A tryptophan on a loop of eukaryotic translation initiation factor 4C offers a binder a broad aromatic ring with backbone groups beside it for hydrogen bonding. This bilaterian protein is the target, and the binder is a nanobody. The structures here are modeled and the outcomes computed, so every effect on binding is a prediction, not a measurement.

Target sequence: MPKNKGKGGKNRRRGKNENESEKRELVFKEDGQEYAQVIKMLGNGRLEAMCFDGTKRLCHIRGKLRKKVWINTSDIILVGLRDYQDNKADVILKYNADEARSLKAYGELPEHDETVTLGDED

Starting nanobody: QVQLVETGGGSVQAGDSLTLSCAASERNSNIVSIGWYRQVPGKEREPVAALDLSGEITNYADSVEGRFTISRDNAKNTMYLRMSSLKPEDTAVYYCAAEIQIERFVTETYWGQGTQVTVSS

In silico complex, binder last:
Amino acid sequence: MPKNKGKGGKNRRRGKNENESEKRELVFKEDGQEYAQVIKMLGNGRLEAMCFDGTKRLCHIRGKLRKKVWINTSDIILVGLRDYQDNKADVILKYNADEARSLKAYGELPEHDETVTLGDED
Amino acid sequence: QVQLVETGGGSVQAGDSLTLSCAASERNSNIVSIGWYRQVPGKEREPVAALDLSGEITNYADSVEGRFTISRDNAKNTMYLRMSSLKPEDTAVYYCAAEIQIERFVTETYWGQGTQVTVSS
Repeated sequence: MPKNKGKGGKNRRRGKNENESEKRELVFKEDGQEYAQVIKMLGNGRLEAMCFDGTKRLCHIRGKLRKKVWINTSDIILVGLRDYQDNKADVILKYNADEARSLKAYGELPEHDETVTLGDED
Repeated sequence: QVQLVETGGGSVQAGDSLTLSCAASERNSNIVSIGWYRQVPGKEREPVAALDLSGEITNYADSVEGRFTISRDNAKNTMYLRMSSLKPEDTAVYYCAAEIQIERFVTETYWGQGTQVTVSS
């Protein structure tokens, strides 16, 4: 029985199967894409995200993705940028916790908030 | 360390209503959302309903919109899924899930054990 936690095989072929594997290949951003963190859900398939290029964008969640996973505030997502509407984007996928940690380890995301002192508990 | 406990599952007839509860073991200010998924044997778990706590935004799968209502009782650390006009295709194991921000840019999902809902025609 599949679970949303990463278990089973480590390989997942992108776009080739709808397998029950909890583990998939880590997807890196490509040209025209950006990593982002959800900062506000707006309803009706819309959210506001802070993209790591420094731009806040209004993002649309495609119907296919909404049928697979809930996206919520604080989630790390990959968005596709639009050619003529720089303040808008489309959500491509949501990263799970292991994937977000891997992105941090590869230097794709900051390891911590620049204003937060490591080791402090607020 | 949040533990989630679902209750309220059972067997009902098509057209009936049923309310599921999801109680959290403790207050946790780092919970950013609570939601429901369901799973039919042999298929992947699918989203049913979600409540984003930062803006109190609700979302529903198309197949349940208008029939299911997610809500919460903050004082009891409990979320509910009221299911009305149930259909045989709503038969599944229903899982409560909570997303908790555990570090910057990392959100972990915690799952309940699941509760069976069976709808007979």

Residues are numbered sequentially along each chain, without antibody numbering conventions. The tryptophan is the target's W70, and the starting nanobody surrounds it with Y37 and P47 of the framework and A50 and N59 of CDR2. CDR1 and CDR2 meet the neighboring target residues N72, T73 and M41. CDR3 lies against a helix bearing A97, R101 and K104, and sets its F105 among the target's Q37, F52, I76 and P110. This design is the first running best.

## Trial 1: Position 101

Changing Q to H at position 101 probably makes no difference to predicted binding. The binder's Q101, in CDR3, hydrogen-bonds to the target's S74. Histidine is also polar, but its ring has less freedom to reach a partner, and it keeps no lasting contact. Elsewhere, the binder's R104 comes to rest against the target's H112. Either the bond to S74 is worth little or the new contact offsets its loss. The change is not kept.

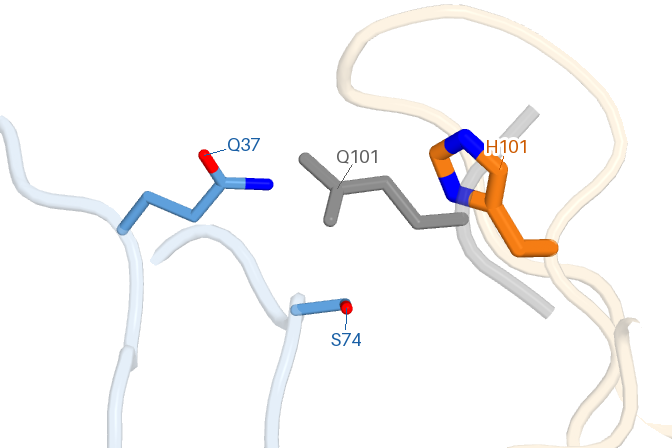
Q to H at binder position 101, with the old side chain in gray, the new one in orange and the target's Q37 and S74 in blue. Here and below, any dashes link polar atoms that lie close in one sampled model; a bond that most other predictions lack is treated as absent in the text.

## Trial 2: Position 31

It seems that I to L at position 31, placed in the running best, favors binding in the model. Neither side chain at this CDR1 position touches the target consistently, so direct contacts do not explain the gain. The nanobody does shift on the target. Leucine is the same size as isoleucine but branches farther from the backbone, which may let the loop settle differently. L31 joins the running best.

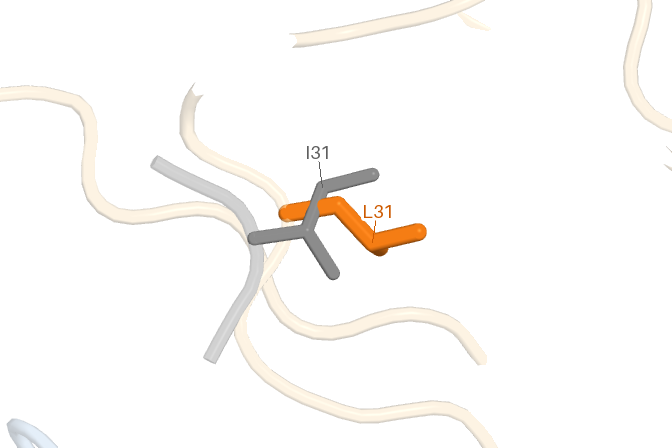
I to L at binder position 31, with no target residue near enough to draw.

## Trial 3: Position 28

With N to T at position 28, predicted binding holds steady. This CDR1 residue stays clear of the target as either asparagine or threonine. Exchanging one small polar group for another away from the interface gives the target little to distinguish, and the running best keeps N28.

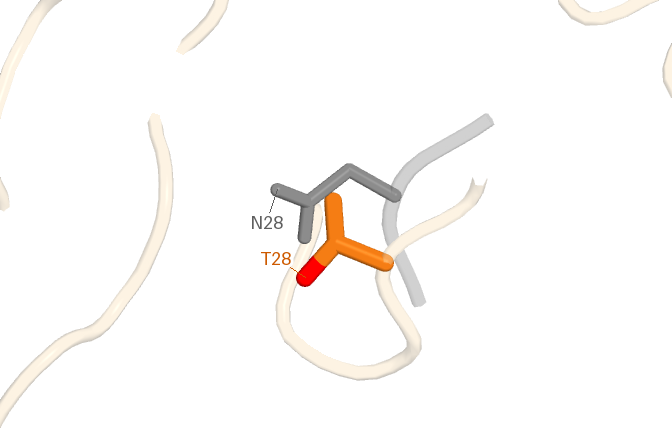
N to T at binder position 28, where no target residue lies close enough to be shown.

## Trial 4: Position 57

The design with I to V at position 57 falls far below the running best in predicted binding. The binder's I57, in CDR2, leans on the target's M41, a flexible, nonpolar side chain on a strand. Valine is one carbon shorter and loses that contact.

The nanobody also moves. Its D52 leaves M41, its P47 leaves the target's V69, and its A49 loses a backbone hydrogen bond to W70. New contacts, from the binder's T58 to M41 and from the binder's A97 to W70, evidently do not compensate. The reach of isoleucine may help hold this whole face in register, and I57 stays.

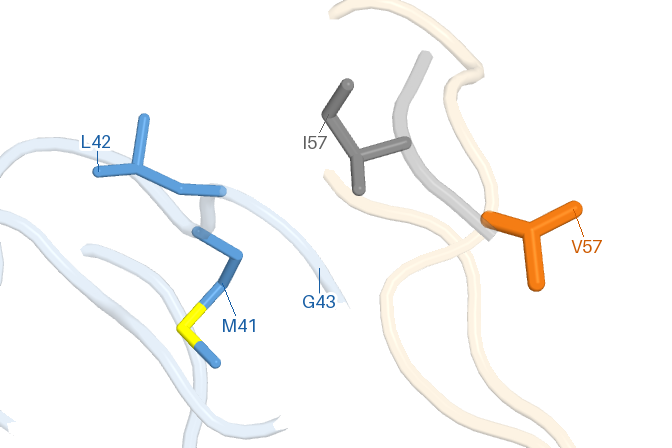
I to V at binder position 57, beside the target's M41, L42 and G43.

## Trial 5: Position 33

Changing S to D at position 33 probably impairs binding severely, according to the model. The binder's S33, in CDR1, fits against the target's N72 and hydrogen-bonds to it. With aspartate, no reliable arrangement of the complex emerges, so there are no new contacts to read. A serine hydroxyl is small and can donate or accept a hydrogen bond, whereas a carboxylate is larger, only accepts, and is costly to remove from water. Any of these differences could matter here. S33 is retained.

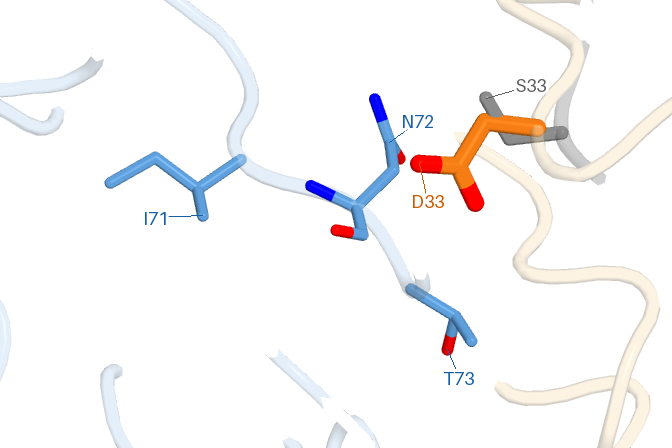
S to D at binder position 33, laid onto the earlier design's pose near the target's I71, N72 and T73.

## Trial 6: Position 102

Placed in the running best, I to D at position 102 appears highly unfavorable to predicted binding. The binder's I102 only grazes the target's R101. An acid near that arginine might seem a natural partner, yet the variant finds no dependable placement on the target. So slight an original contact does not explain the loss. Isoleucine may support the shape of CDR3 in a way that a short, charged side chain cannot. The change is dropped.

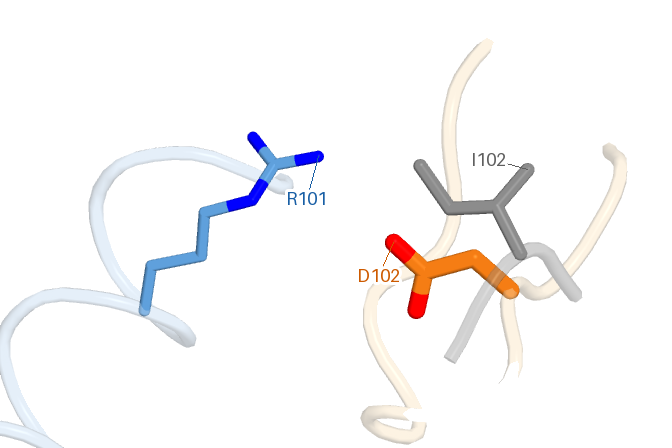
I to D at binder position 102, superimposed on the earlier design's pose with the target's R101.

## Trial 7: Position 106

On trying V to F at position 106, modeled binding drops sharply. The binder's V106, in CDR3, sits against A97 and R101 of the target's helix. Phenylalanine keeps R101 and reaches A100 and K104, but gives up A97.

The rest of the loop adjusts. The binder's E99 and E103 lose their salt bridges to the target's K94 and R101, respectively, and the backbone of the binder's R104 trades its hydrogen bond to K104 for one to Q37. The rigid ring may be too bulky to fit without displacing its neighbors. The running best is unchanged.

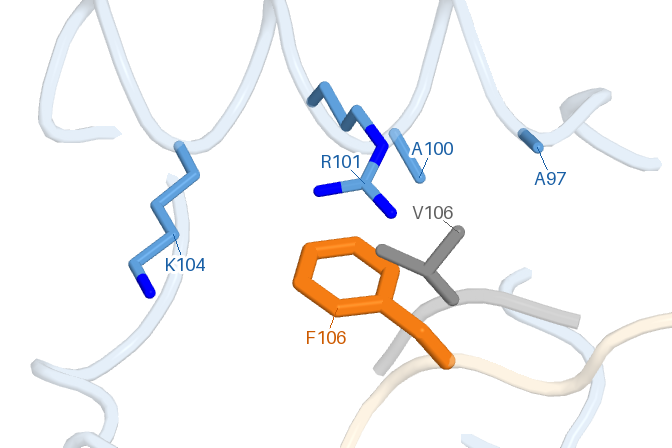
V to F at binder position 106, against the target's A97, A100, R101 and K104.

## Trial 8: Position 106

The variant with V to I at position 106 outperforms the running best in predicted binding. Isoleucine preserves valine's contacts with the target's A97 and R101 and adds A100. Those alanines and the arginine's carbon chain offer a nonpolar patch that plausibly has room for one more carbon. The binder's Q101 also comes to lie against the target's S74, and the binder's T107 hydrogen-bonds to that serine.

As with phenylalanine, the binder's E103 loses R101 and the R104 backbone switches from K104 to Q37, so those events alone are unlikely to explain the previous result. What distinguishes isoleucine includes keeping A97 and sparing the bridge from E99 to the target's K94. I106 is carried forward alongside L31.

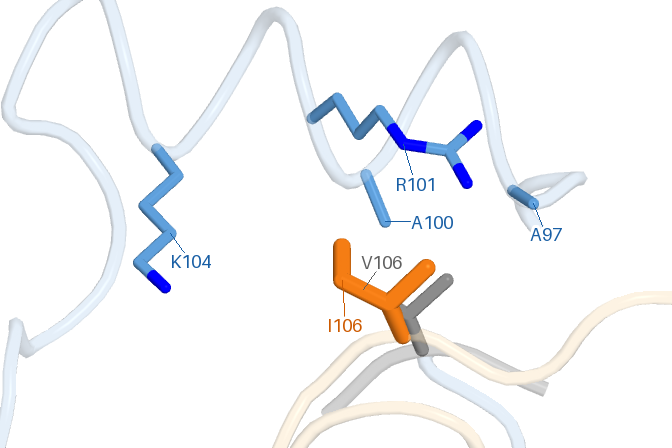
V to I at binder position 106, with the target's A97, A100, R101 and K104.

## Trial 9: Positions 32 and 57

Together, V to I at position 32 and I to V at position 57 probably cause a large loss of predicted binding. In CDR1, V32 touches the target's T73 and S74, while I32 touches only S74. V57 again falls short of M41.

The binder's D52 also loses M41, and both Y37 and the A49 backbone lose their hydrogen bonds to W70. The binder's R104 gains a backbone bond to the target's K104 and a contact with D113, apparently to little benefit. The resemblance to trial 4 points toward position 57, although the effect of I32 is not isolated. Neither change is kept.

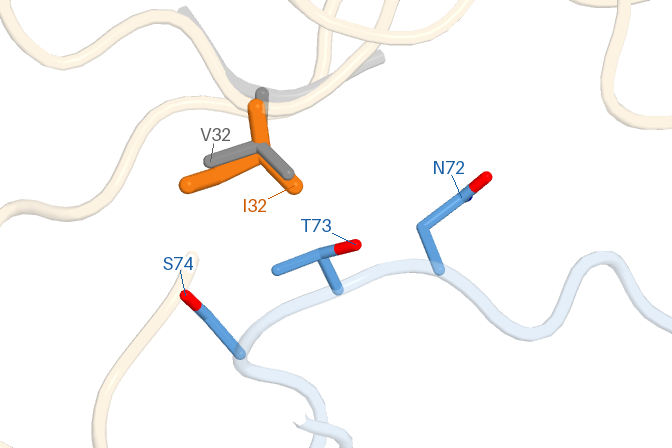
V to I at binder position 32, near the target's N72, T73 and S74.

## Trial 10: Positions 103 and 107

It seems that E to W at position 103 with T to Y at position 107 is strongly unfavorable to modeled binding. In the running best, E103 forms a salt bridge with the target's K104, and T107 hydrogen-bonds to S74. The variant has no trustworthy bound structure. Tryptophan removes the charge that pairs with lysine, and tyrosine carries its hydroxyl much farther out than threonine does. Either could disturb CDR3, and the trial cannot separate them. Both are discarded.

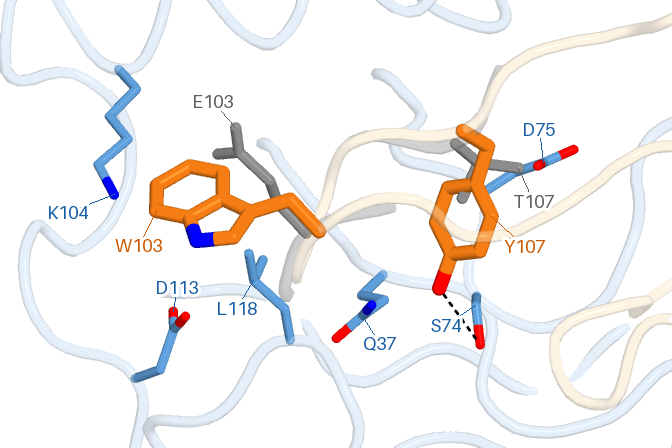
T to Y at binder position 107 and E to W at position 103, with target residues including S74, D75 and K104.

## Trial 11: Position 57

When I to V at position 57 is tried alone in the running best, which now includes I106, computed binding drops steeply. The contact between I57 and the target's M41 has no counterpart to inspect, because the model cannot place the variant with any certainty. Valine here is thus enough for a large predicted loss without the change at position 32, which supports the inference that side-chain length matters beside M41. I57 remains.

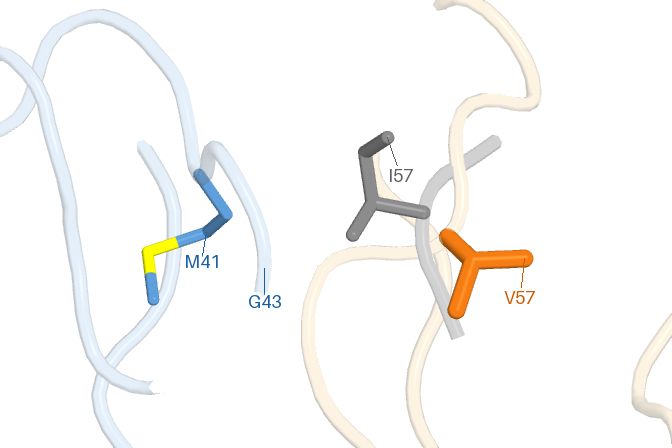
I to V at binder position 57, shown with the target's M41 and G43.

## Trial 12: Positions 104 and 107

The pair R to Y at position 104 and T to H at position 107 leaves predicted binding far behind the running best. The binder's R104 bonds through its backbone to the target's Q37, whereas Y104 lies against D113 instead. H107 keeps threonine's hydrogen bond to S74, adds one to D75, and presses against both.

These local gains come with losses, as the binder's D52 parts from M41 and its Q101 from S74. The rings may push the nanobody out of its preferred seat, or the arginine's charge may be missed near the target's acidic tail. Neither change can be singled out, and neither is kept.

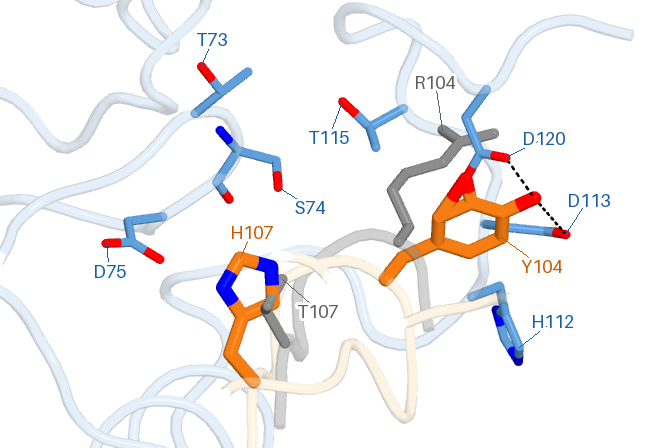
R to Y at binder position 104 and T to H at position 107, with target residues including S74, D75, H112 and D113.

## Trial 13: Position 28

Changing N to T at position 28, now in the presence of I106, probably leaves predicted binding where it is. Once again, neither residue engages the target. The binder's R104 picks up a contact with the target's D113, with no evident benefit. The position appears indifferent to this exchange in both settings, and N28 stays.

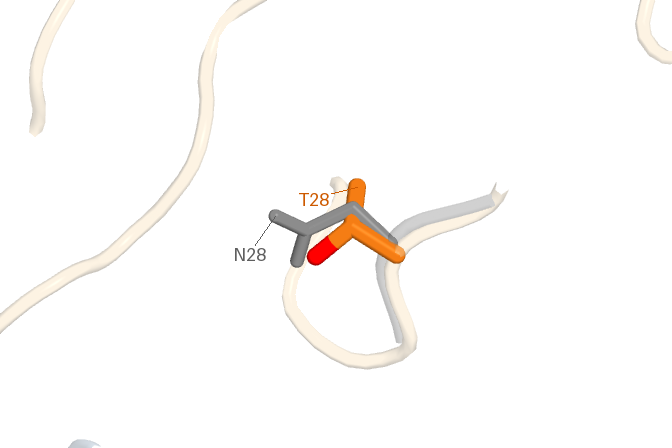
N to T at binder position 28, with no target residue within drawing distance.

## Trial 14: Positions 52 and 101

In the running best, D to Y at position 52 combined with Q to H at position 101 seems very damaging to predicted binding. The binder's D52, in CDR2, touches the target's M41 and hydrogen-bonds to both the backbone and the side chain of T73, while Q101 rests on S74. The variant yields no credible docked structure.

A compact carboxylate suits the closely spaced donors of T73, an arrangement that tyrosine is unlikely to reproduce. Since H101 is neutral in trial 1, suspicion falls on Y52, though that test uses an earlier design and Y52 is never tried alone. Both changes are set aside.

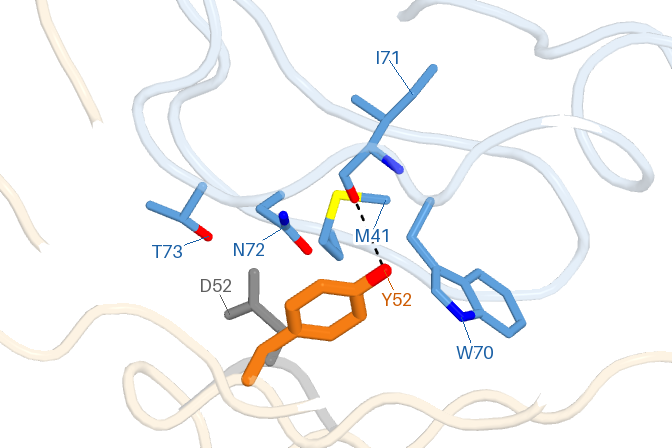
D to Y at binder position 52, among the target's M41, W70, I71, N72 and T73.

## Trial 15: Positions 32 and 59

With V to Q at position 32 and N to D at position 59, predicted binding rises. Q32 keeps valine's contact with the target's S74 but lets go of T73. In CDR2, D59 lies against W70 as asparagine does, and adds a salt bridge to the target's R66. The backbone of the binder's neighboring Y60 gains a hydrogen bond to the same arginine.

Aspartate has nearly the shape of asparagine, so it can add charge without disturbing the fit at W70. That is a plausible source of the gain, but the two changes arrive together and neither earns sole credit. Both enter the running best.

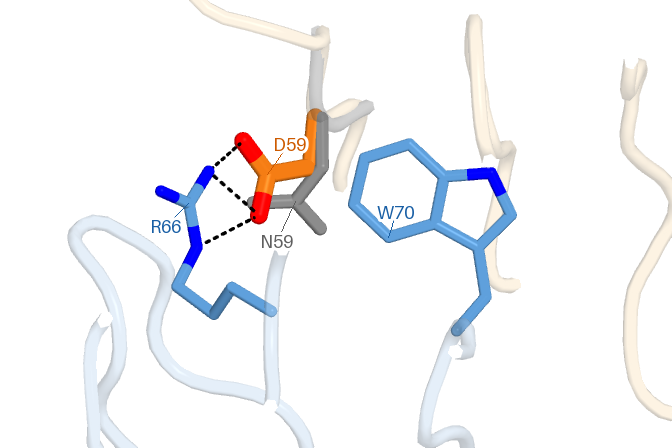
N to D at binder position 59, next to the target's R66 and W70.

## The resulting design

The best design overall carries I to L at position 31, V to Q at position 32, N to D at position 59 and V to I at position 106. Its predicted binding is far better than that of the start, and its interface is modeled with confidence.

Final nanobody: QVQLVETGGGSVQAGDSLTLSCAASERNSNLQSIGWYRQVPGKEREPVAALDLSGEITDYADSVEGRFTISRDNAKNTMYLRMSSLKPEDTAVYYCAAEIQIERFITETYWGQGTQVTVSS

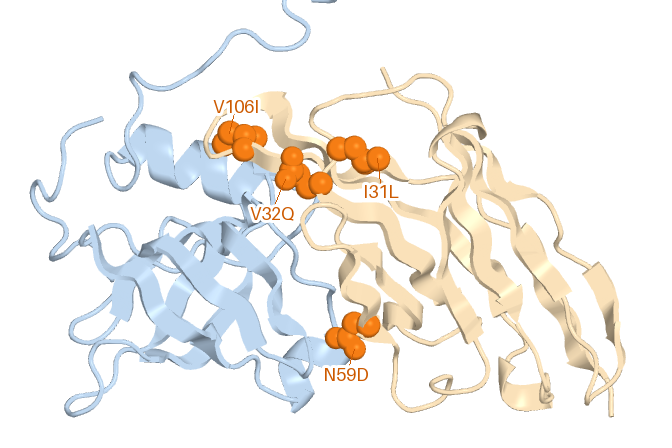
The whole final complex, with the target in pale blue, the binder in pale orange and the side chains that differ from the start as orange spheres.

## What the target wants

The predictions favor a binder that encloses the target's W70 with Y37, P47, A50 and residue 59, and preserves the hydrogen bonds from Y37 and the A49 backbone. Next to this, they favor the reach of isoleucine at position 57 for M41, a small hydroxyl at position 33 for N72, and the compact polar pair D52 and S54 for T73. An acid at position 59 suits R66, with the caveat that it is tested only alongside Q32.

In CDR3, the predictions favor a medium-sized, branched nonpolar side chain at position 106 against the target's A97, A100 and R101. The final model also retains the aromatic F105 and the acids E99, E103 and E108, which pair with the target's K94, K104 and R101, though none is tested alone. Leucine at position 31 and isoleucine at position 102 are preferred despite little or no contact, while positions 28 and 101 tolerate the exchanges tried.

The predictions argue against shortening residue 57, putting aspartate at position 33 or 102, or placing phenylalanine at position 106. Paired changes that bring rings to positions 52, 103, 104 or 107 also fare poorly. The modeled gains come from modest adjustments of shape and charge that leave the fit around W70 and M41 intact.